Engineer: A tryptophan, the only one in the bacterial flagellar secretion chaperone FliS, lies in the site covered by this 64-residue, three-helix minibinder.

The FliS target: MYGTRYQVYQQTDILTADPKRLVMICYEEAIRNLNIAKAKYLSKEYEAKGKALQKSLNIISELRETLDFERGGEIAKHLDRLYGFMTRHIIEADQRRNVTGFSQAAAMIEELKSAWEQAFYAQPDNSHEYLSQKREGSYPLSL

The starting binder: DEDDAGLPPTERALRTMRRRARETAGEPNGLVARINQMIASSPVYRRVVNRMIREYLGEPTDDD

Backbone model:
Amino acid sequence: MYGTRYQVYQQTDILTADPKRLVMICYEEAIRNLNIAKAKYLSKEYEAKGKALQKSLNIISELRETLDFERGGEIAKHLDRLYGFMTRHIIEADQRRNVTGFSQAAAMIEELKSAWEQAFYAQPDNSHEYLSQKREGSYPLSL
Amino acid sequence: DEDDAGLPPTERALRTMRRRARETAGEPNGLVARINQMIASSPVYRRVVNRMIREYLGEPTDDD
């Protein structure tokens, strides 16, 4: 009974193939492995950094493979372009040894995760908090 | 790979998701179909994705 809440919940929901949970797991794991890769690069553990980056790239690739442009329409096409950009950005950051690029990719995935969470897990109050943070973060009035 | 039992639960879940997505890829109610129906049905998610396209890729999007 006192197994980790995450472990118990994960086994049940994965066996039932809950799409909203599976996408959340993908986003969470991609972010986690990008953060691991940054930490391992800074500690000069380059093999472990490479393994973490590979896990993140594989997760992004899996997200792209779940897209179906007939069913998902224009939004699925836009998502595919974002995932492709993230993939190229991560690879370039690794080639240039730019750990800030790992954080930037993680932040992009965090934006997608927050949107997914708001869309399918949110209580009505959470949308206010999200919008306020984006506006404070330098949303220009020039639009 | 074949040593899934030694993986953390989240990694096993991701491998299972990949396998099931492939196995149900053509099904009308399969995992892929349901994920894409959710993507297509959410105005909140569409707005964020389109904003990110403009911000990171520098291309206009129509939110009509």

Analyst: That is the target's Trp116, in a hydrophobic patch with Leu79 and Phe120. Every structure and binding effect here is a computer prediction, not a measurement.

Engineer: Substitutions are in the binder, and the residues they touch are the target's. Take Thr10 to Asp with Met38 to Tyr. Thr10, in the first helix, hydrogen-bonds to Glu29. Met38, in the second, rests on Pro19, Lys20, Trp116 and Phe120.

Analyst: The pair is predicted to improve binding and becomes the running best. Asp10 sits near the like-charged Glu29, but hydrogen-bonds to Asn33 and forms a salt bridge with Lys55, replacing one from the binder's Glu11. Tyr38 leaves Pro19 and keeps the other partners. An aromatic ring plausibly suits Trp116 and Phe120, though either substitution could be responsible.

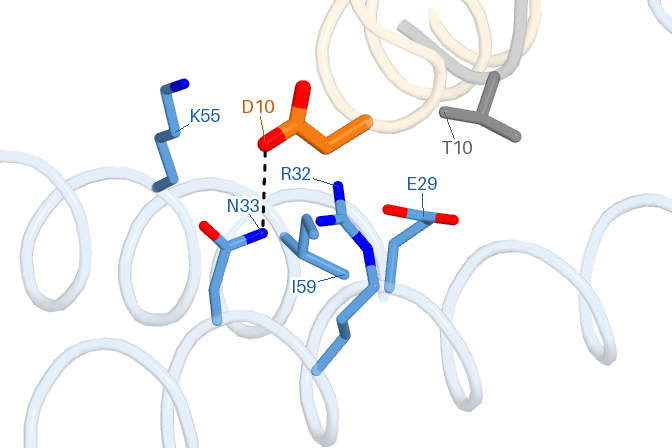
Thr10 to Asp near the target's Glu29, Asn33 and Lys55, with the old side chain overlaid in gray, the new one orange and target residues blue. Each close-up shows one of several predicted models, with close polar atoms joined by dashes; the description keeps to bonds found in a majority of the models.

Engineer: What about Ala13 to Val? In the first helix, the alanine only grazes Ile25 and Cys26.

Analyst: Computed binding goes up, so Val13 joins Asp10 and Tyr38 in the running best. Valine settles against both residues, probably filling hydrophobic space that a methyl group leaves empty. The backbone of the binder's Ala5 also gains a hydrogen bond to Gln11.

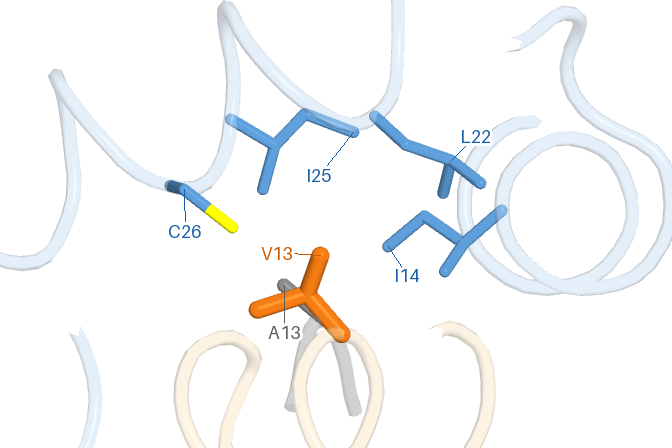
Ala13 to Val beside the target's Ile25 and Cys26.

Engineer: And Leu57 to Met with Glu59 to Phe? Leu57, in the third helix, lies against Arg81 and Phe85. Glu59, in the tail, forms a salt bridge with Arg81.

Analyst: Predicted binding is about the same, and neither is kept. Met57 has the same partners, while Phe59 leans on Arg81. That packing may offset the lost charge pair.

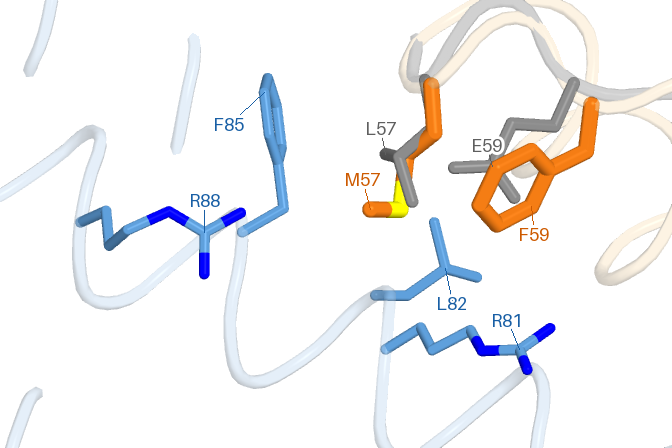
Leu57 to Met and Glu59 to Phe near the target's Arg81 and Phe85.

Engineer: How does Val49 to Gln fare? This third-helix valine nestles among Ile75, His78 and Leu79.

Analyst: It is strongly disfavored by the calculation and is dropped. The binder shifts on the target, and Gln49 touches Leu79 and Leu82 instead. A longer, polar side chain probably fits poorly in this largely hydrophobic spot, where its amide would struggle to find hydrogen bonds.

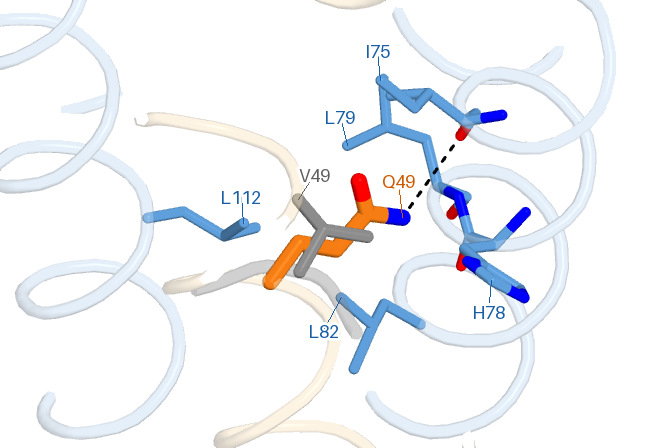
Val49 to Gln among the target's Ile75, His78, Leu79 and Leu82.

Engineer: What does Leu57 to Met do alone, where leucine meets Arg81 and Phe85?

Analyst: Computed binding hardly moves, so leucine stays. Methionine covers the same residues, suggesting that either hydrophobic side chain serves.

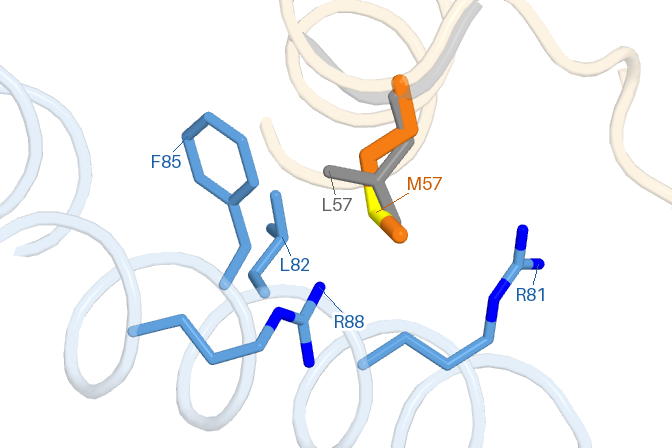
Leu57 to Met against the target's Arg81 and Phe85.

Engineer: Consider Leu7 to Val with Tyr38 to Phe. Leu7, in the opening loop, brushes Gln11. Tyr38 contacts Lys20, Trp116 and Phe120.

Analyst: This mutant is expected to be a weaker binder and is set aside. Val7 has no stable contact. Phe38 keeps tyrosine's partners and adds Ala119 and Gln123, while the binder's Ser42 loses Phe120 and its Pro9 loses Glu29. Those losses may matter, but the cost can't be assigned to either substitution.

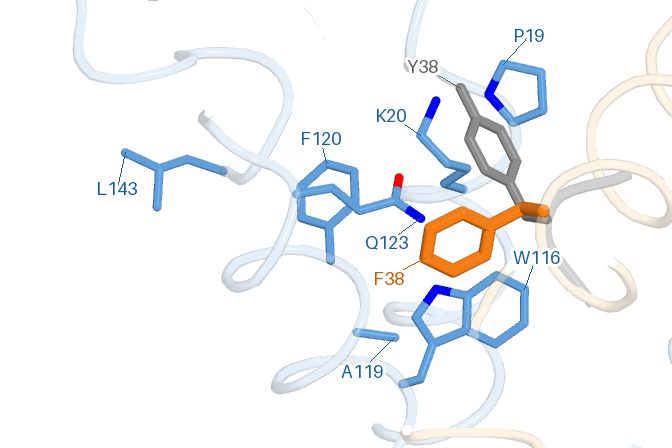
Tyr38 to Phe near the target's Lys20, Trp116 and Phe120.

Engineer: And Ile35 to Leu, in the second helix, against Pro19, Val23 and Thr66?

Analyst: The calculation has no real preference, and isoleucine remains. Leucine reaches the same residues, so hydrophobic bulk may count for more than branching here.

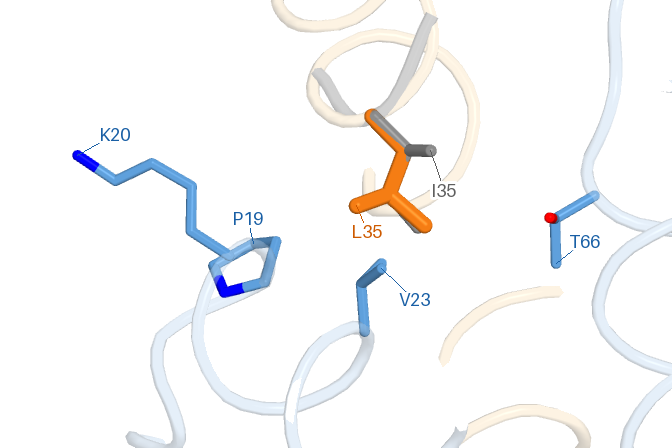
Ile35 to Leu beside the target's Pro19, Val23 and Thr66.

Engineer: What of Pro9 to Lys with Arg51 to Phe? Pro9 starts the first helix, touching Glu29. Arg51, in the third, forms a salt bridge with Glu111.

Analyst: Binding is predicted to stay level, and both are left behind. Lys9 contacts Ile14 and Glu29 but approaches the target's like-charged Arg21. Phe51 scarcely reaches Glu111, so that salt bridge looks dispensable, unless the lysine compensates.

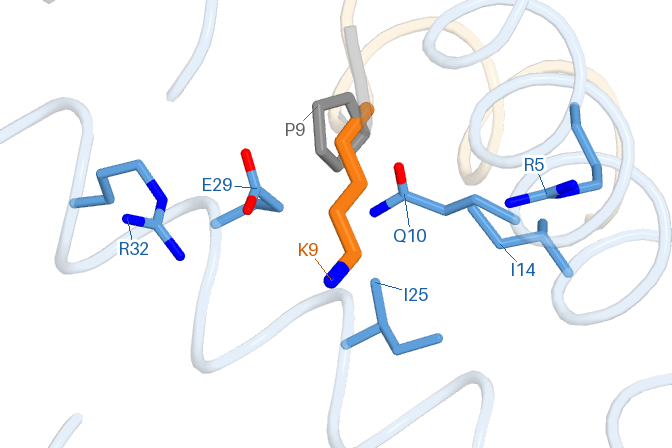
Pro9 to Lys near the target's Ile14 and Glu29.

Engineer: How about Arg34 to Leu? This second-helix arginine rests on Pro19.

Analyst: Computed binding is essentially unchanged, so arginine stays. Leucine also rests on Pro19, which suggests the contact needs only a stretch of hydrocarbon.

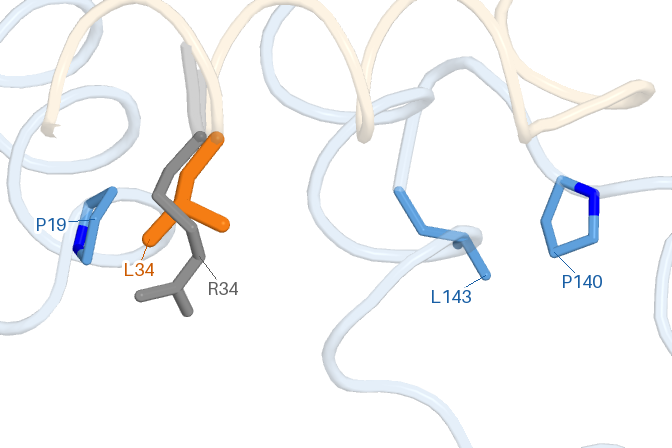
Arg34 to Leu next to the target's Pro19.

Engineer: And Tyr45 to Trp? In the third helix, Tyr45 hydrogen-bonds to Tyr27 and lies against Leu79, Leu112, Ala115 and Trp116.

Analyst: The mutant is expected to bind about as well and isn't adopted. Tryptophan keeps the hydrophobic partners and touches Tyr27 without the hydrogen bond. Its larger ring may make up the difference.

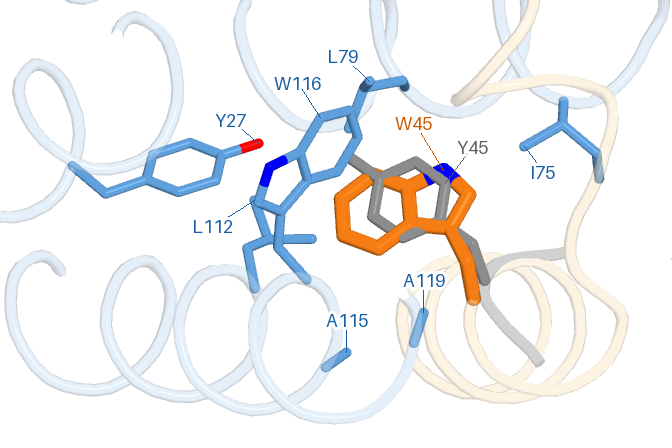
Tyr45 to Trp among the target's Tyr27, Leu79, Leu112 and Trp116.

Engineer: Take Val44 to Ile with Ile53 to Thr, both in the third helix. Val44 touches Gln118, and Ile53 meets His78, Arg81 and Leu82.

Analyst: The calculation rates it about even, and the running best stands. Ile44 adds Ala119. Thr53 holds only His78, but the binder's Leu57 picks up Leu82, so gains and losses may cancel.

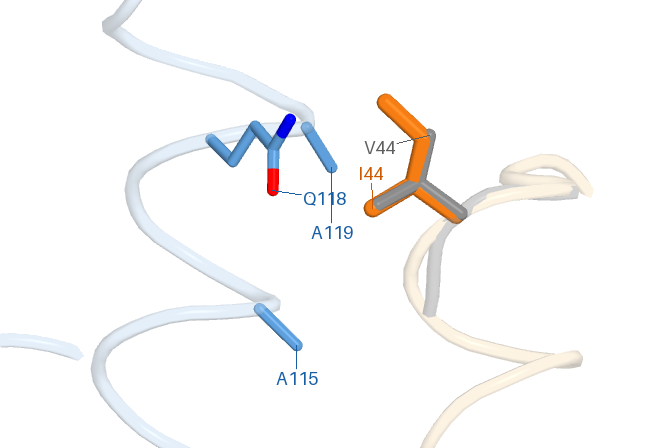
Val44 to Ile near the target's Gln118 and Ala119.

Engineer: What about Ala40 to Glu with Ile53 to Trp? Ala40, in the second helix, sits on Gly72, and Ile53 again starts against His78, Arg81 and Leu82.

Analyst: Predicted binding holds steady, and neither carries forward. Glu40 still meets Gly72, and Trp53 keeps His78 and Arg81 but loses Leu82. Position 53 seems to accept both smaller and larger residues, though each comes with a second substitution.

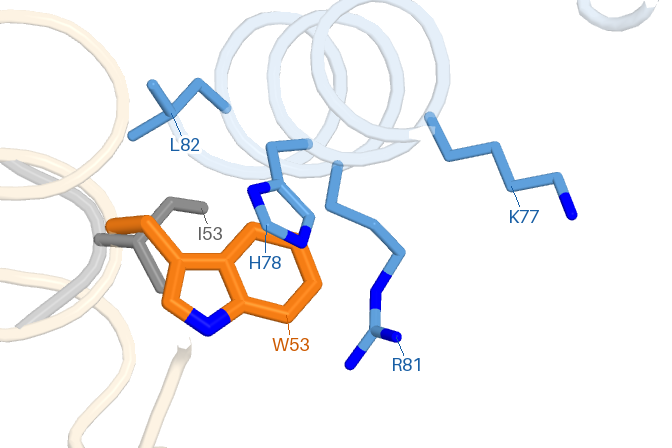
Ile53 to Trp beside the target's His78, Arg81 and Leu82.

Engineer: And Pro28 to Glu with Glu59 to Lys? Pro28, in a connecting loop, skims Arg71, while Glu59 pairs with Arg81.

Analyst: There is no clear change in computed binding, so both are passed over. Glu28 remains at the fringe of Arg71, and Lys59 has no lasting contact. The salt bridge to Arg81 probably contributes little, as is common for exposed charges on flexible tails.

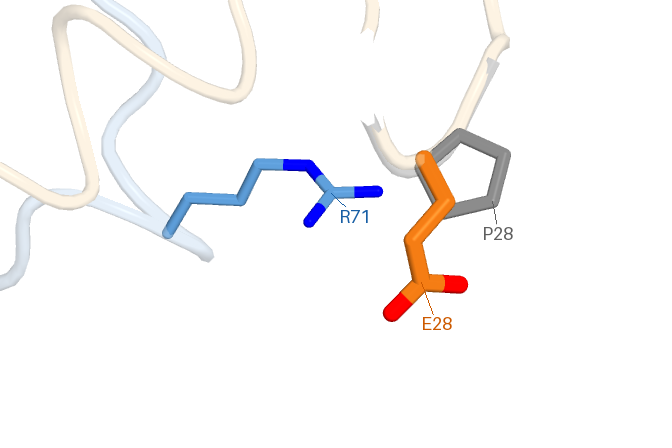
Pro28 to Glu near the target's Arg71.

Engineer: How does Ile39 to Val do? This second-helix residue contacts Ile75, Ala76, Leu79 and Trp116.

Analyst: It is expected to be neither a stronger nor a weaker binder, and Ile39 stays. Valine retains those contacts, so the patch apparently tolerates one carbon fewer.

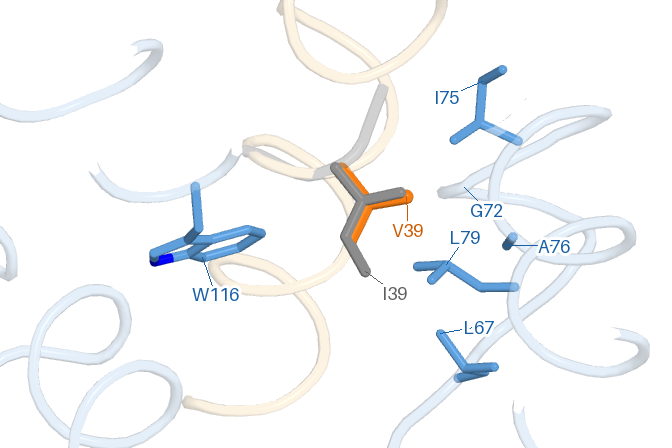
Ile39 to Val among the target's Ile75, Ala76, Leu79 and Trp116.

Engineer: And Arg20 to Lys? From the first helix, Arg20 hydrogen-bonds to the backbone of Ala17.

Analyst: The predicted effect on binding is negligible, and arginine is retained. Lysine gives up the hydrogen bond and lies against Leu22, perhaps an even trade.

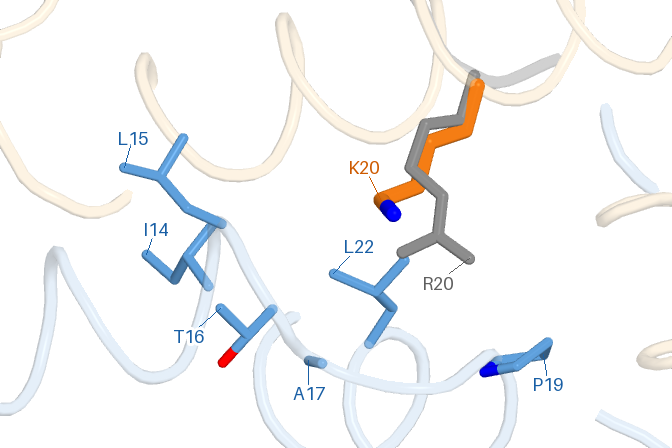
Arg20 to Lys near the target's Ala17 and Leu22.

Engineer: Consider Leu14 to Ala with Arg47 to Asn. Leu14, in the first helix, covers Asn58, Ile59 and Glu62. Arg47, in the third, has no consistent partner.

Analyst: Together they are predicted to impair binding and are discarded. Ala14 barely reaches Ile59 and Glu62, and Asn47 likewise has no partner. Lost leucine packing is the likelier cause, although no mutant separates the two.

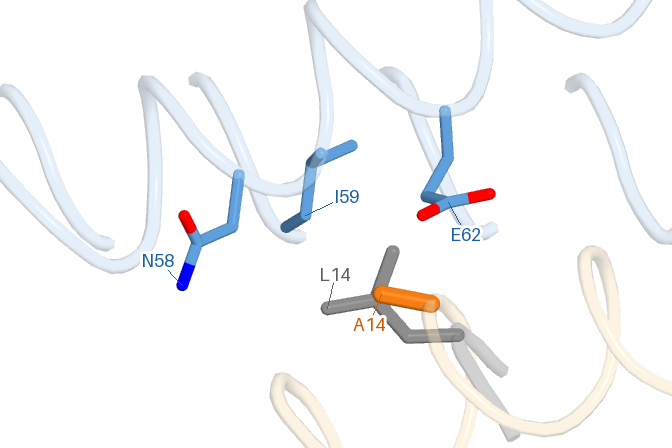
Leu14 to Ala beside the target's Asn58, Ile59 and Glu62.

Engineer: What about Met17 to Ala? This first-helix methionine spans Leu22, Cys26, Glu62 and Thr66.

Analyst: Computed binding goes down sharply, so methionine stays. Alanine keeps only Leu22, and the binder's Pro9 and Asp10 lose packing against Glu29 and Lys55. The long side chain probably anchors this helix by filling space between two target helices.

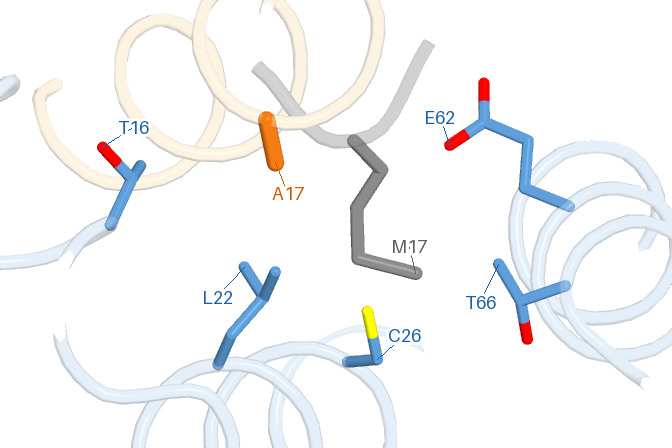
Met17 to Ala among the target's Leu22, Cys26, Glu62 and Thr66.

Engineer: And Arg18 to Asn? In the first helix, Arg18 lies along Glu62 and forms a salt bridge with it.

Analyst: The calculation finds little difference, and Arg18 is kept. Asn18 hydrogen-bonds to Glu62 through its own backbone, so the charge pair appears replaceable.

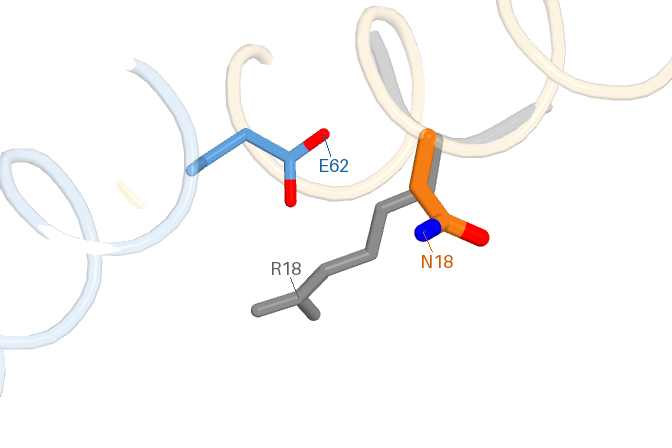
Arg18 to Asn next to the target's Glu62.

Engineer: Which design comes out best overall?

Analyst: The one carrying Thr10 to Asp, Ala13 to Val and Met38 to Tyr. It is expected to be a much stronger binder than the start, and its interface is modelled with confidence.

Its sequence: DEDDAGLPPDERVLRTMRRRARETAGEPNGLVARINQYIASSPVYRRVVNRMIREYLGEPTDDD

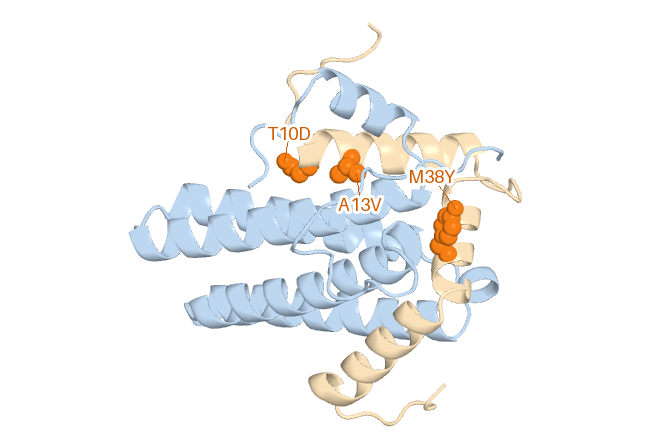
The whole final complex, with the target pale blue, the binder pale orange and side chains that differ from the start as orange spheres.

Engineer: So what does FliS want from a binder?

Analyst: The predictions favor well-fitted hydrophobic side chains. On the binder's first helix, that means valine at 13 against the target's Ile25 and Cys26, a long residue like Met17 reaching Leu22 and Thr66, and probably leucine at 14 over Ile59. On the third, they favor compact Val49 against the target's Ile75 and Leu79. Aliphatic residues at binder positions 35, 39 and 57 and an aromatic at 45 extend the interface, with room for close relatives. Asp10 by the target's Lys55 and Tyr38 by its Trp116 are favored as a pair.

The binder's salt bridges from Arg18, Arg51 and Glu59 look optional. The predictions argue most strongly against shrinking Met17 to alanine or putting a longer, polar side chain like glutamine at 49.